A leucine sits midway along a strand of a bacterial FMN-binding protein, just before the chain turns through a loop and into a helix. This protein is our target, and a nanobody is modelled with its CDR3 loop running along that strand and its CDR2 loop by the turn. The structures and binding changes described here are a computer model's predictions, and none has been observed.

The target: MEGLHDIPIHDVDLSKVSDGVYEGNYETFPVSVTVEVSVKNGEITEIRLIRHINGQGKEAESVIGEVVENQTLQVDTVSGATYSSKVILLAVEDALKKGLT

The starting nanobody: QVQLQESGGGLVQAGGSLRLSCAASGTILSDEITGWYRQAPGKEREFVATIYSSGNTKYADSVKGRFTISRDNAKNTVYLQMNSLKPEDTAVYYCAVGLRVTLGGGYSYLYWGQGTQVTVSS

Here is the predicted structure of the unmutated complex.
């Protein structure tokens, strides 16, 4: 099984994502993440952390905040919790892909 | 459906202690980020404490060393132990569950309880 660091996070062109609320999921033992991502006018307006199993909650605040502030999935990960942070980003990517036209 | 029920508020003299409880249904608090917030009359709602799914905690500077947040997973309940209470701790205390971040609005929570009044007399 490939390690989590080998799985790429693709930035999503938000201008191509339709307005809506999208649920994203990503699971890689022992971490599981479910998010809801709201997009309006090509911007991420809200991210809700619906479920965060076995992850570092403090890092979730940092990573999600950086995505919303910077409008990109290409954000720095928090030291000592790269595993959990990447699962969150992969869940957000999953959500955004569902809105691509 | 997520429901949060706060309890344990009341009137207490300065220097006293109270323990607030937040019992949840419709979600499992050990899978969530749970926070306590408070709002005094004429003031904005302010952060008090957070407990993460991992069990890690964070506190506002004004309550560090006096307040302790904890979770009882078997009872699906989060607590706020408040010691050395001061009149400035007087507020309605809310528990909140589920991290959300909004563009321009910052951090908040998905679900909020109705609040419990804490009044600290001098």

Residues are numbered sequentially along each chain, without an antibody numbering scheme. Every swap is in the binder, and each design is built on and compared with the current lead, initially the starting nanobody.

## Design 1: positions 52 and 99

We swap tyrosine 52 to aspartate and leucine 99 to glycine. Tyr52, in CDR2, rests on the target's Gly57, Lys58 and Glu61. Leu99, in CDR3, pairs backbones with target Leu49 and packs against it and Glu61. True or false: this variant is predicted to outbind the lead?

Result: False, it should fall far short. No reliable pose emerges, and either swap could be responsible.

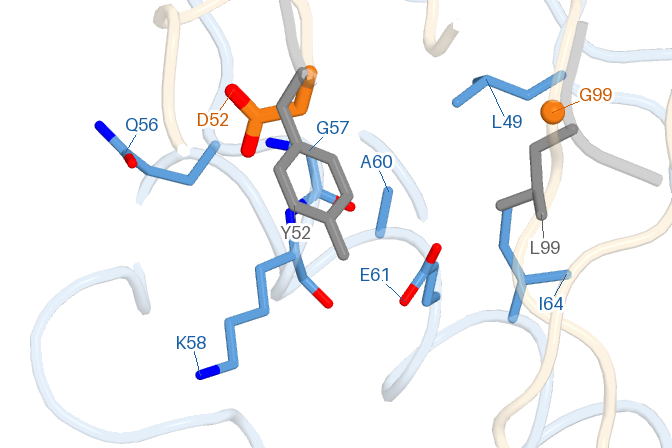
Tyrosine 52 to aspartate and leucine 99 to glycine, overlaid on the earlier pose near target Leu49, Gly57 and Glu61, with old side chains gray, new ones orange and target residues blue. Each close-up shows one of several predicted models, with close polar atoms joined by dashes; a bond that most other predictions lack is treated as absent in the text.

## Design 2: positions 58 and 99

Here lysine 58 to asparagine joins leucine 99 to glycine. The binder's Lys58 only grazes target Glu61, while Leu99 lies against Leu49 and Glu61. Is predicted binding unaffected?

Result: No, it drops sharply. The model cannot place the binder with confidence, and suspicion falls on the recurring glycine.

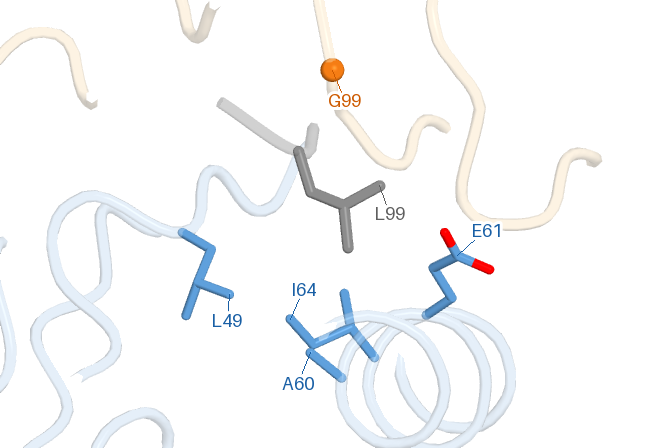
Leucine 99 to glycine, with target Leu49, Ala60, Glu61 and Ile64.

## Design 3: positions 28 and 53

The swaps are isoleucine 28 to threonine and serine 53 to threonine. Ile28, in CDR1, has no lasting target contact, and Ser53 hydrogen-bonds to the backbone of target His52. How well should this version bind?

Result: Probably far less well. There is no dependable pose to show which threonine matters.

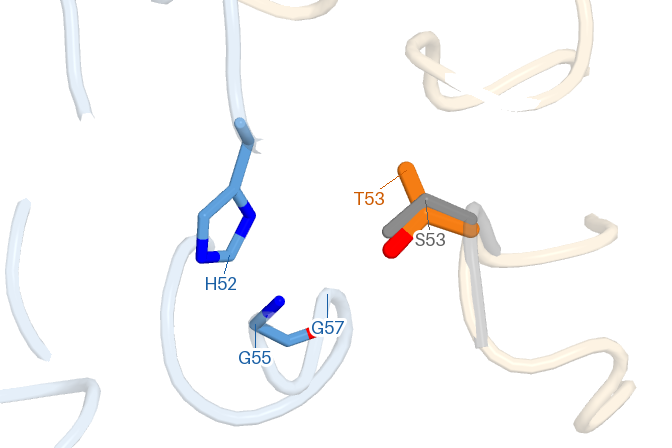
Serine 53 to threonine, overlaid on the earlier pose beside target His52, Gly55 and Gly57.

## Design 4: position 99

Now leucine 99 to glycine comes alone, removing the side chain that meets target Leu49 and Glu61. Does that favour or disfavour predicted binding?

Result: It strongly disfavours it, and the pose becomes uncertain. Glycine probably both empties a hydrophobic contact and loosens the backbone that pairs with the strand. This swap could suffice to explain designs 1 and 2.

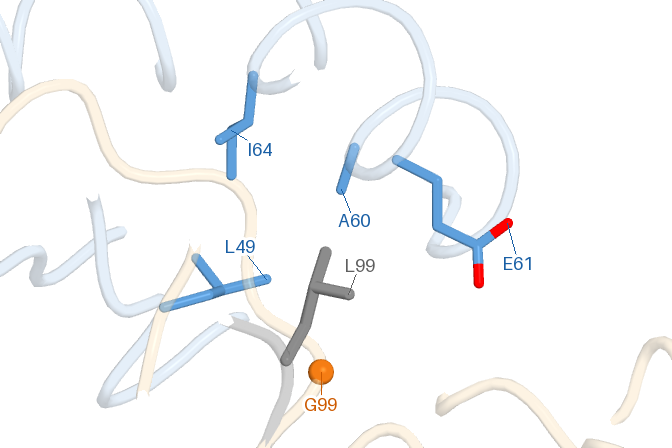
Leucine 99 to glycine, overlaid on the earlier pose by target Leu49, Glu61 and Ile64.

## Design 5: position 28

Isoleucine 28 to threonine, by itself, changes a residue with no steady hold on the target. True or false: the model prefers it to the lead?

Result: False, it does far worse and yields no trustworthy pose. The contacts do not explain this, though Ile28 may support the shape of CDR1. Design 3 therefore says little about threonine at 53.

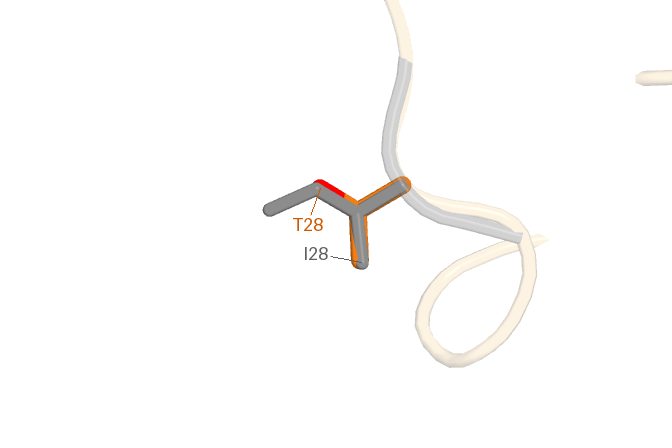
Isoleucine 28 to threonine, overlaid on the earlier pose, with no target residue near enough to draw.

## Design 6: positions 99 and 100

We swap leucine 99 to arginine and arginine 100 to valine. Leu99 sits on target Leu49, while Arg100 forms a salt bridge with target Glu46 and lies against Arg48. Would computed binding stay the same?

Result: No, it falls steeply, with no settled pose. Putting charge on a hydrophobic contact and deleting a salt bridge are both plausible causes.

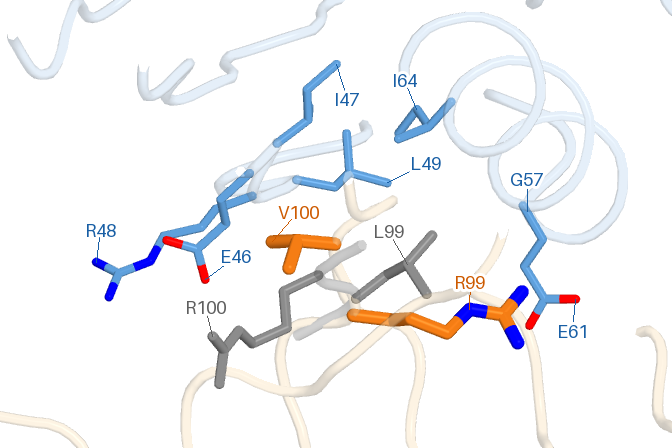
Leucine 99 to arginine and arginine 100 to valine, overlaid on the earlier pose along target Glu46, Arg48 and Leu49.

## Design 7: positions 33 and 99

Next come isoleucine 33 to aspartate and leucine 99 to proline. Ile33 brushes target Leu49 and Gly57, and Leu99 pairs backbones with Leu49. What happens to predicted binding?

Result: It is probably much weaker, and the binder finds no clear placement. Proline lacks the amide hydrogen used in strand pairing, but the new charge at 33 may contribute too.

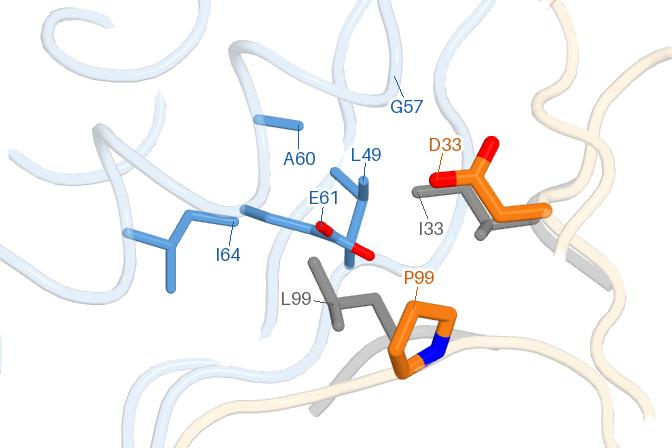
Isoleucine 33 to aspartate and leucine 99 to proline, overlaid on the earlier pose near target Leu49 and Gly57.

## Design 8: position 32

Glutamate 32 to glutamine alters a CDR1 residue in faint contact with target Leu49 and Ile50. Does the model favour or disfavour it?

Result: It favours it, and this becomes the current lead. Gln32 hydrogen-bonds to the backbone of target Ile50, plausibly because an amide can donate a hydrogen bond where a carboxylate cannot. Elsewhere, binder Ser54 gains a bond to the backbone of target Gly55, and binder Lys58 a salt bridge with Glu61.

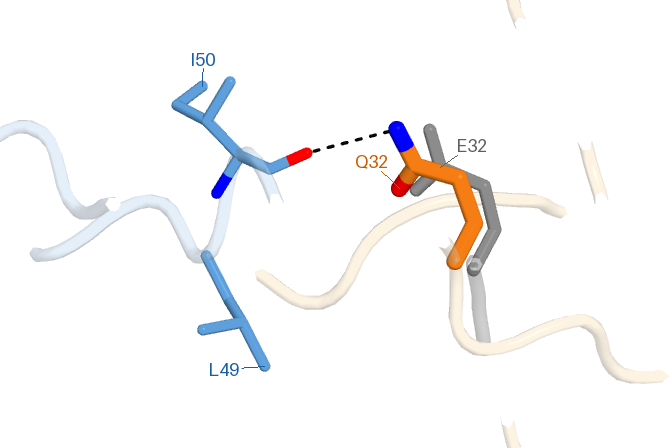
Glutamate 32 to glutamine, beside target Leu49 and Ile50.

## Design 9: positions 52 and 99

With Gln32 in place, we repeat tyrosine 52 to aspartate and leucine 99 to glycine. Tyr52 now rests on target Gly57, and Leu99 on Leu49, Ala60 and Glu61. True or false: this pair is expected to beat the lead?

Result: False, it trails badly, without a convincing pose. Gln32 apparently cannot make up for losing the leucine.

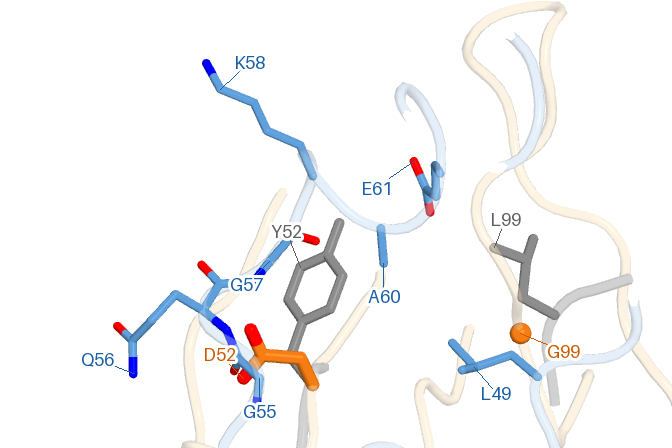
Tyrosine 52 to aspartate and leucine 99 to glycine, overlaid on the earlier pose near target Leu49, Gly57 and Ala60.

## Design 10: positions 52 and 58

This time tyrosine 52 to aspartate comes with lysine 58 to asparagine. Tyr52 lies on target Gly57, and the binder's Lys58 has its salt bridge with Glu61. Is predicted binding left unchanged?

Result: No, it rises greatly, and both swaps join Gln32 in the new lead. Asp52 packs against target Gln56 and Gly57 and hydrogen-bonds to the Gly57 backbone. Asn58 gives up the salt bridge and touches the target's own Lys58, while binder Ile33 settles onto Gly57.

Aspartate often suits the free backbone amides at the start of a helix, and removing a positive charge near the target's lysine may help too. Neither swap is tested alone, so the credit is shared. Both appeared earlier alongside glycine 99, which probably masked any benefit.

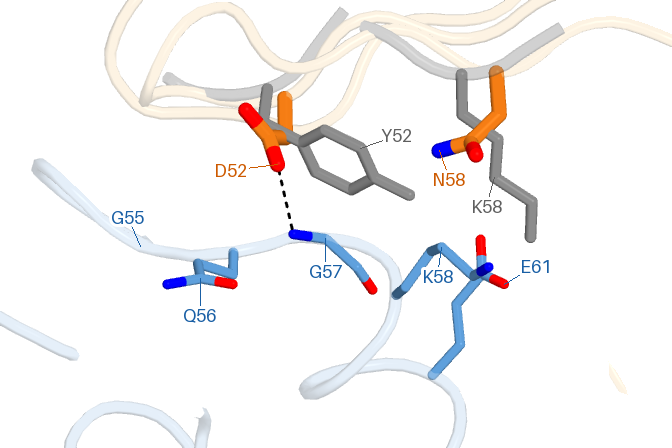
Tyrosine 52 to aspartate and lysine 58 to asparagine, with target Gln56, Gly57, Lys58 and Glu61.

## Design 11: position 33

Isoleucine 33 to proline replaces the side chain now resting on target Gly57. How well is the binder expected to hold on?

Result: Probably less well than before. Pro33 keeps no steady contact, which suggests that isoleucine's reach is useful against the helix.

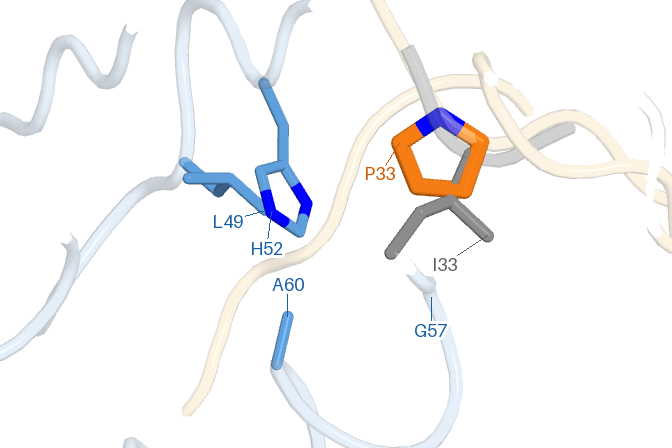
Isoleucine 33 to proline, near target Leu49, Gly57 and Ala60.

## Design 12: position 110

Leucine 110 to phenylalanine enlarges a CDR3 residue that leans on target Arg48. Does that help or hinder modelled binding?

Result: It hinders it. Phe110 touches target Arg48, Leu49 and Ile50, but binder Ser54 loses its backbone pairing with Gly55. The ring may nudge the binder enough to cost more at the loop than it gains on the strand.

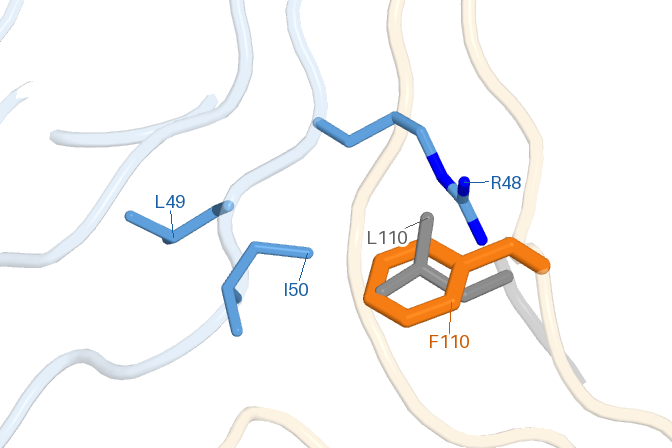
Leucine 110 to phenylalanine, with target Arg48, Leu49 and Ile50.

## Design 13: positions 52 and 107

We swap aspartate 52 to serine and tyrosine 107 to valine. Asp52 holds target Gln56 and Gly57. Tyr107 bonds to the backbone of target Glu61 and packs against it and Gly65. True or false: predicted binding improves?

Result: False, it is far weaker. Ser52 still touches Gln56 but bonds to the Gly55 backbone instead, and Val107 keeps only its packing on Glu61. Binder Ser54 picks up target Asn54 but loses backbone pairing with Gly55. Both swaps surrender hydrogen bonds to the helix, so both may count.

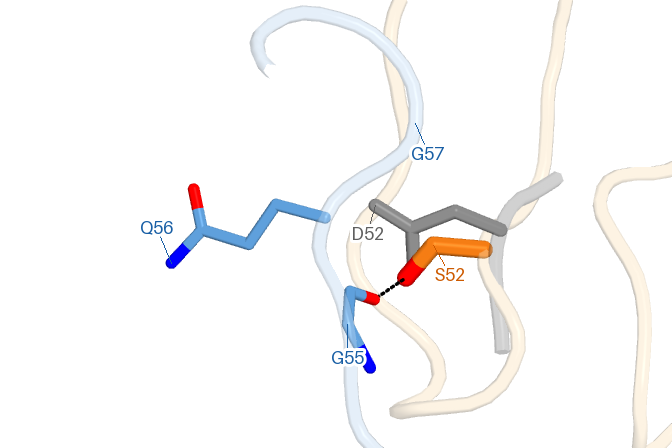
Aspartate 52 to serine, beside target Gly55, Gln56 and Gly57.

## Design 14: positions 52 and 110

The swaps are aspartate 52 to phenylalanine and leucine 110 to aspartate. Asp52 bonds to the backbone of target Gly57, and Leu110 packs against Arg48. Would the model see no difference in binding?

Result: No, it predicts a large drop and offers no firm pose. Phenylalanine cannot make aspartate's hydrogen bond, and a negative charge near Arg48 does not rescue the pair.

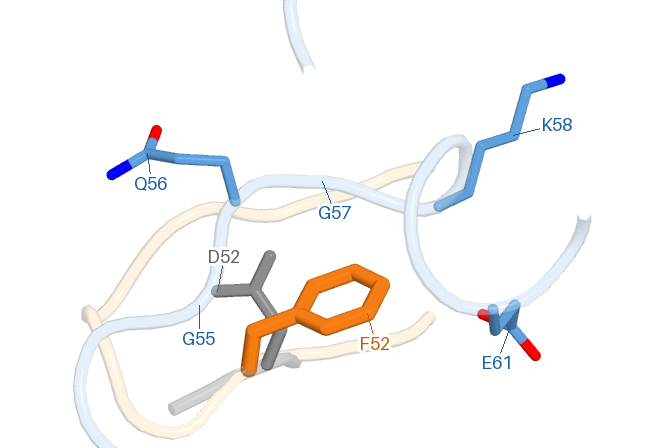
Aspartate 52 to phenylalanine, with target Gln56, Gly57 and Lys58.

## Design 15: position 103

Leucine 103 to asparagine changes a CDR3 residue that pairs backbones with target Thr45 and packs against Glu43, Thr45 and Val68. Where does that leave predicted binding?

Result: Probably far below the lead. Asn103 keeps the Thr45 contacts and hydrogen-bonds to Glu43, but lets go of Val68. Binder Gln32 also loses its bond to Ile50. An exposed polar bond seems a poor trade for hydrophobic packing.

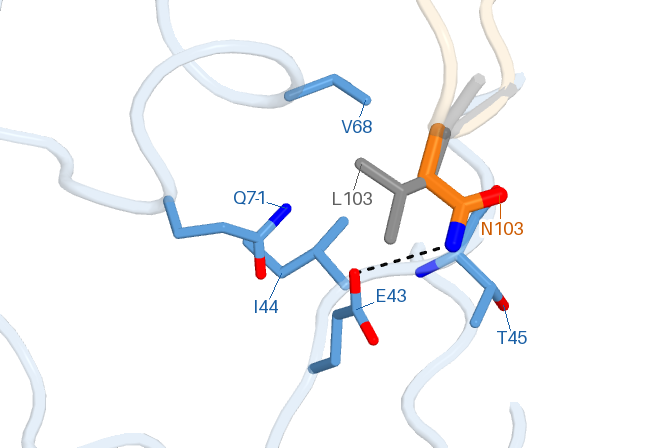
Leucine 103 to asparagine, among target Glu43, Thr45 and Val68.

## Design 16: positions 52 and 110

Aspartate 52 to phenylalanine now accompanies leucine 110 to isoleucine. The outgoing residues touch the target at Gln56 and Gly57, and at Arg48, respectively. Does the pair favour or disfavour computed binding?

Result: It disfavours it. Ile110 still meets Arg48, but Phe52 merely rests on Gly57, and binder Ser54 loses its bonds to Gly55. Those losses point toward position 52 without isolating it. The drop is milder than in design 14, suggesting that 110 prefers a hydrophobic side chain to aspartate.

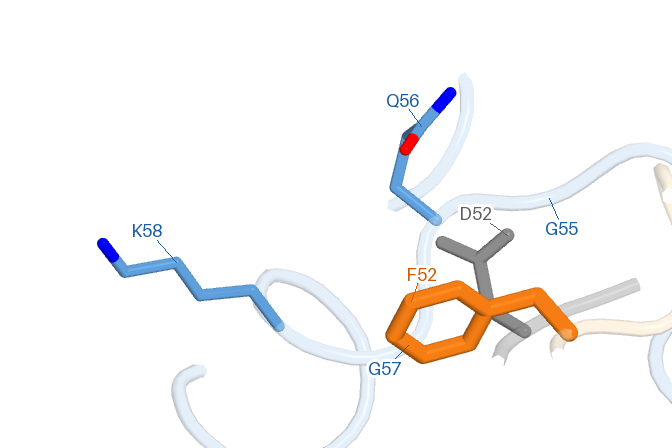
Aspartate 52 to phenylalanine, near target Gly55, Gln56 and Gly57.

## Design 17: position 53

Serine 53 to tyrosine replaces a residue that now hydrogen-bonds to the backbones of target His52, Asn54 and Gly55. True or false: the variant should outperform the lead?

Result: False, it is predicted to do much worse. Tyr53 packs against His52, Gln56 and Gly57 but makes none of those bonds. Binder Asp52 loses Gln56, and Ser54 its backbone pairing with Gly55. The turn seems to need a small hydroxyl held close.

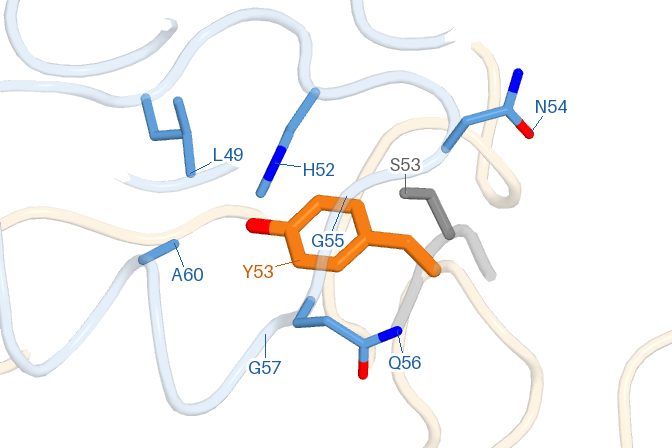
Serine 53 to tyrosine, with target His52, Asn54, Gly55 and Gly57.

## Design 18: position 109

Tyrosine 109 to arginine changes a CDR3 residue that only skims target Glu61. Is predicted binding indifferent to it?

Result: No, it drops heavily, and no credible pose remains. So light a contact does not account for that, although the tyrosine may brace CDR3.

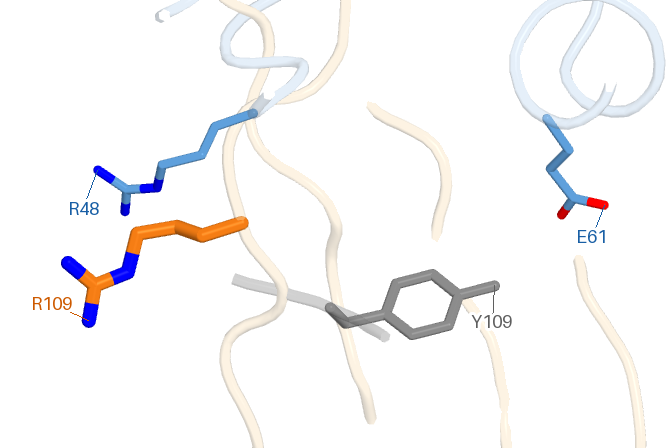
Tyrosine 109 to arginine, overlaid on the earlier pose near target Arg48 and Glu61.

## Design 19: positions 99 and 107

We swap leucine 99 to isoleucine and tyrosine 107 to tryptophan. Leu99 packs against target Leu49, Ala60 and Glu61, while Tyr107 covers Glu61 and Gly65 and bonds to the Glu61 backbone. How well should this binder bind?

Result: Probably much less well. Ile99 keeps the backbone pairing with Leu49, but both new residues pack only against Glu61. The pose shifts, with binder Thr102 leaving Glu46 and Leu103 leaving Glu43 and Val68. Shape seems to matter as well as hydrophobicity, though the two swaps cannot be separated.

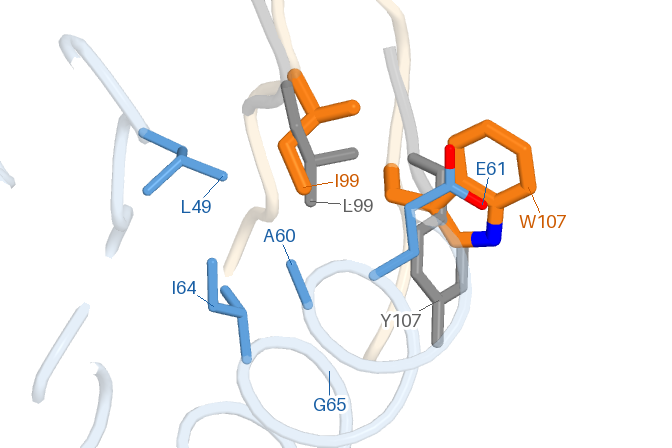
Leucine 99 to isoleucine and tyrosine 107 to tryptophan, with target Leu49, Ala60, Glu61 and Gly65.

## What this target wants

The best overall is design 10, carrying glutamate 32 to glutamine, tyrosine 52 to aspartate and lysine 58 to asparagine. It is predicted to bind far better than the start, with a confidently modelled interface.

Its sequence: QVQLQESGGGLVQAGGSLRLSCAASGTILSDQITGWYRQAPGKEREFVATIDSSGNTNYADSVKGRFTISRDNAKNTVYLQMNSLKPEDTAVYYCAVGLRVTLGGGYSYLYWGQGTQVTVSS

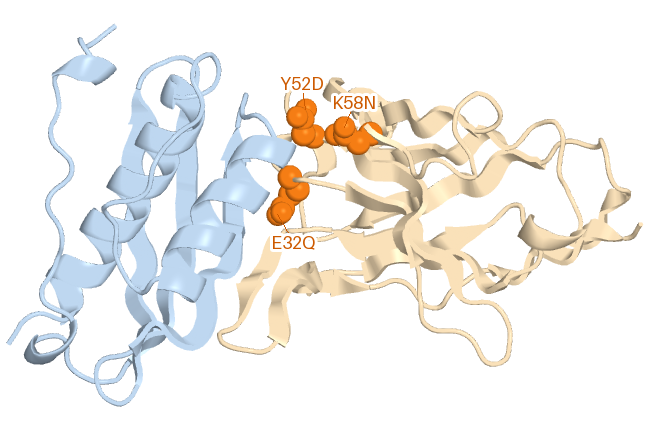
The final complex, with the target pale blue, the binder pale orange and the changed side chains as orange spheres.

Along the strand, the predictions favor a CDR3 that pairs backbones through binder Leu99, Val101 and Leu103 with target Leu49, Ile47 and Thr45, while those hydrophobic side chains reach the helix. Leu99 and Leu103 have the most direct support, and Val101 is never varied. The lead also keeps Arg100 by target Glu46, Tyr107 on Glu61 and Gly65, and a moderately sized Leu110 on Arg48.

Around the turn, they favor compact polar residues that bond to the target's backbone: the binder's Gln32, Ser53, Ser54 and Asp52, the last in combination with Asn58. Binder Ile33 adds packing on target Gly57.

They argue against glycine at 99, asparagine at 103, proline at 33 and bulky rings at 53 or 110, even where a swap adds contacts. They also favor keeping the binder's Ile28 and Tyr109, whose replacements are costly in the model despite little or no contact with the target.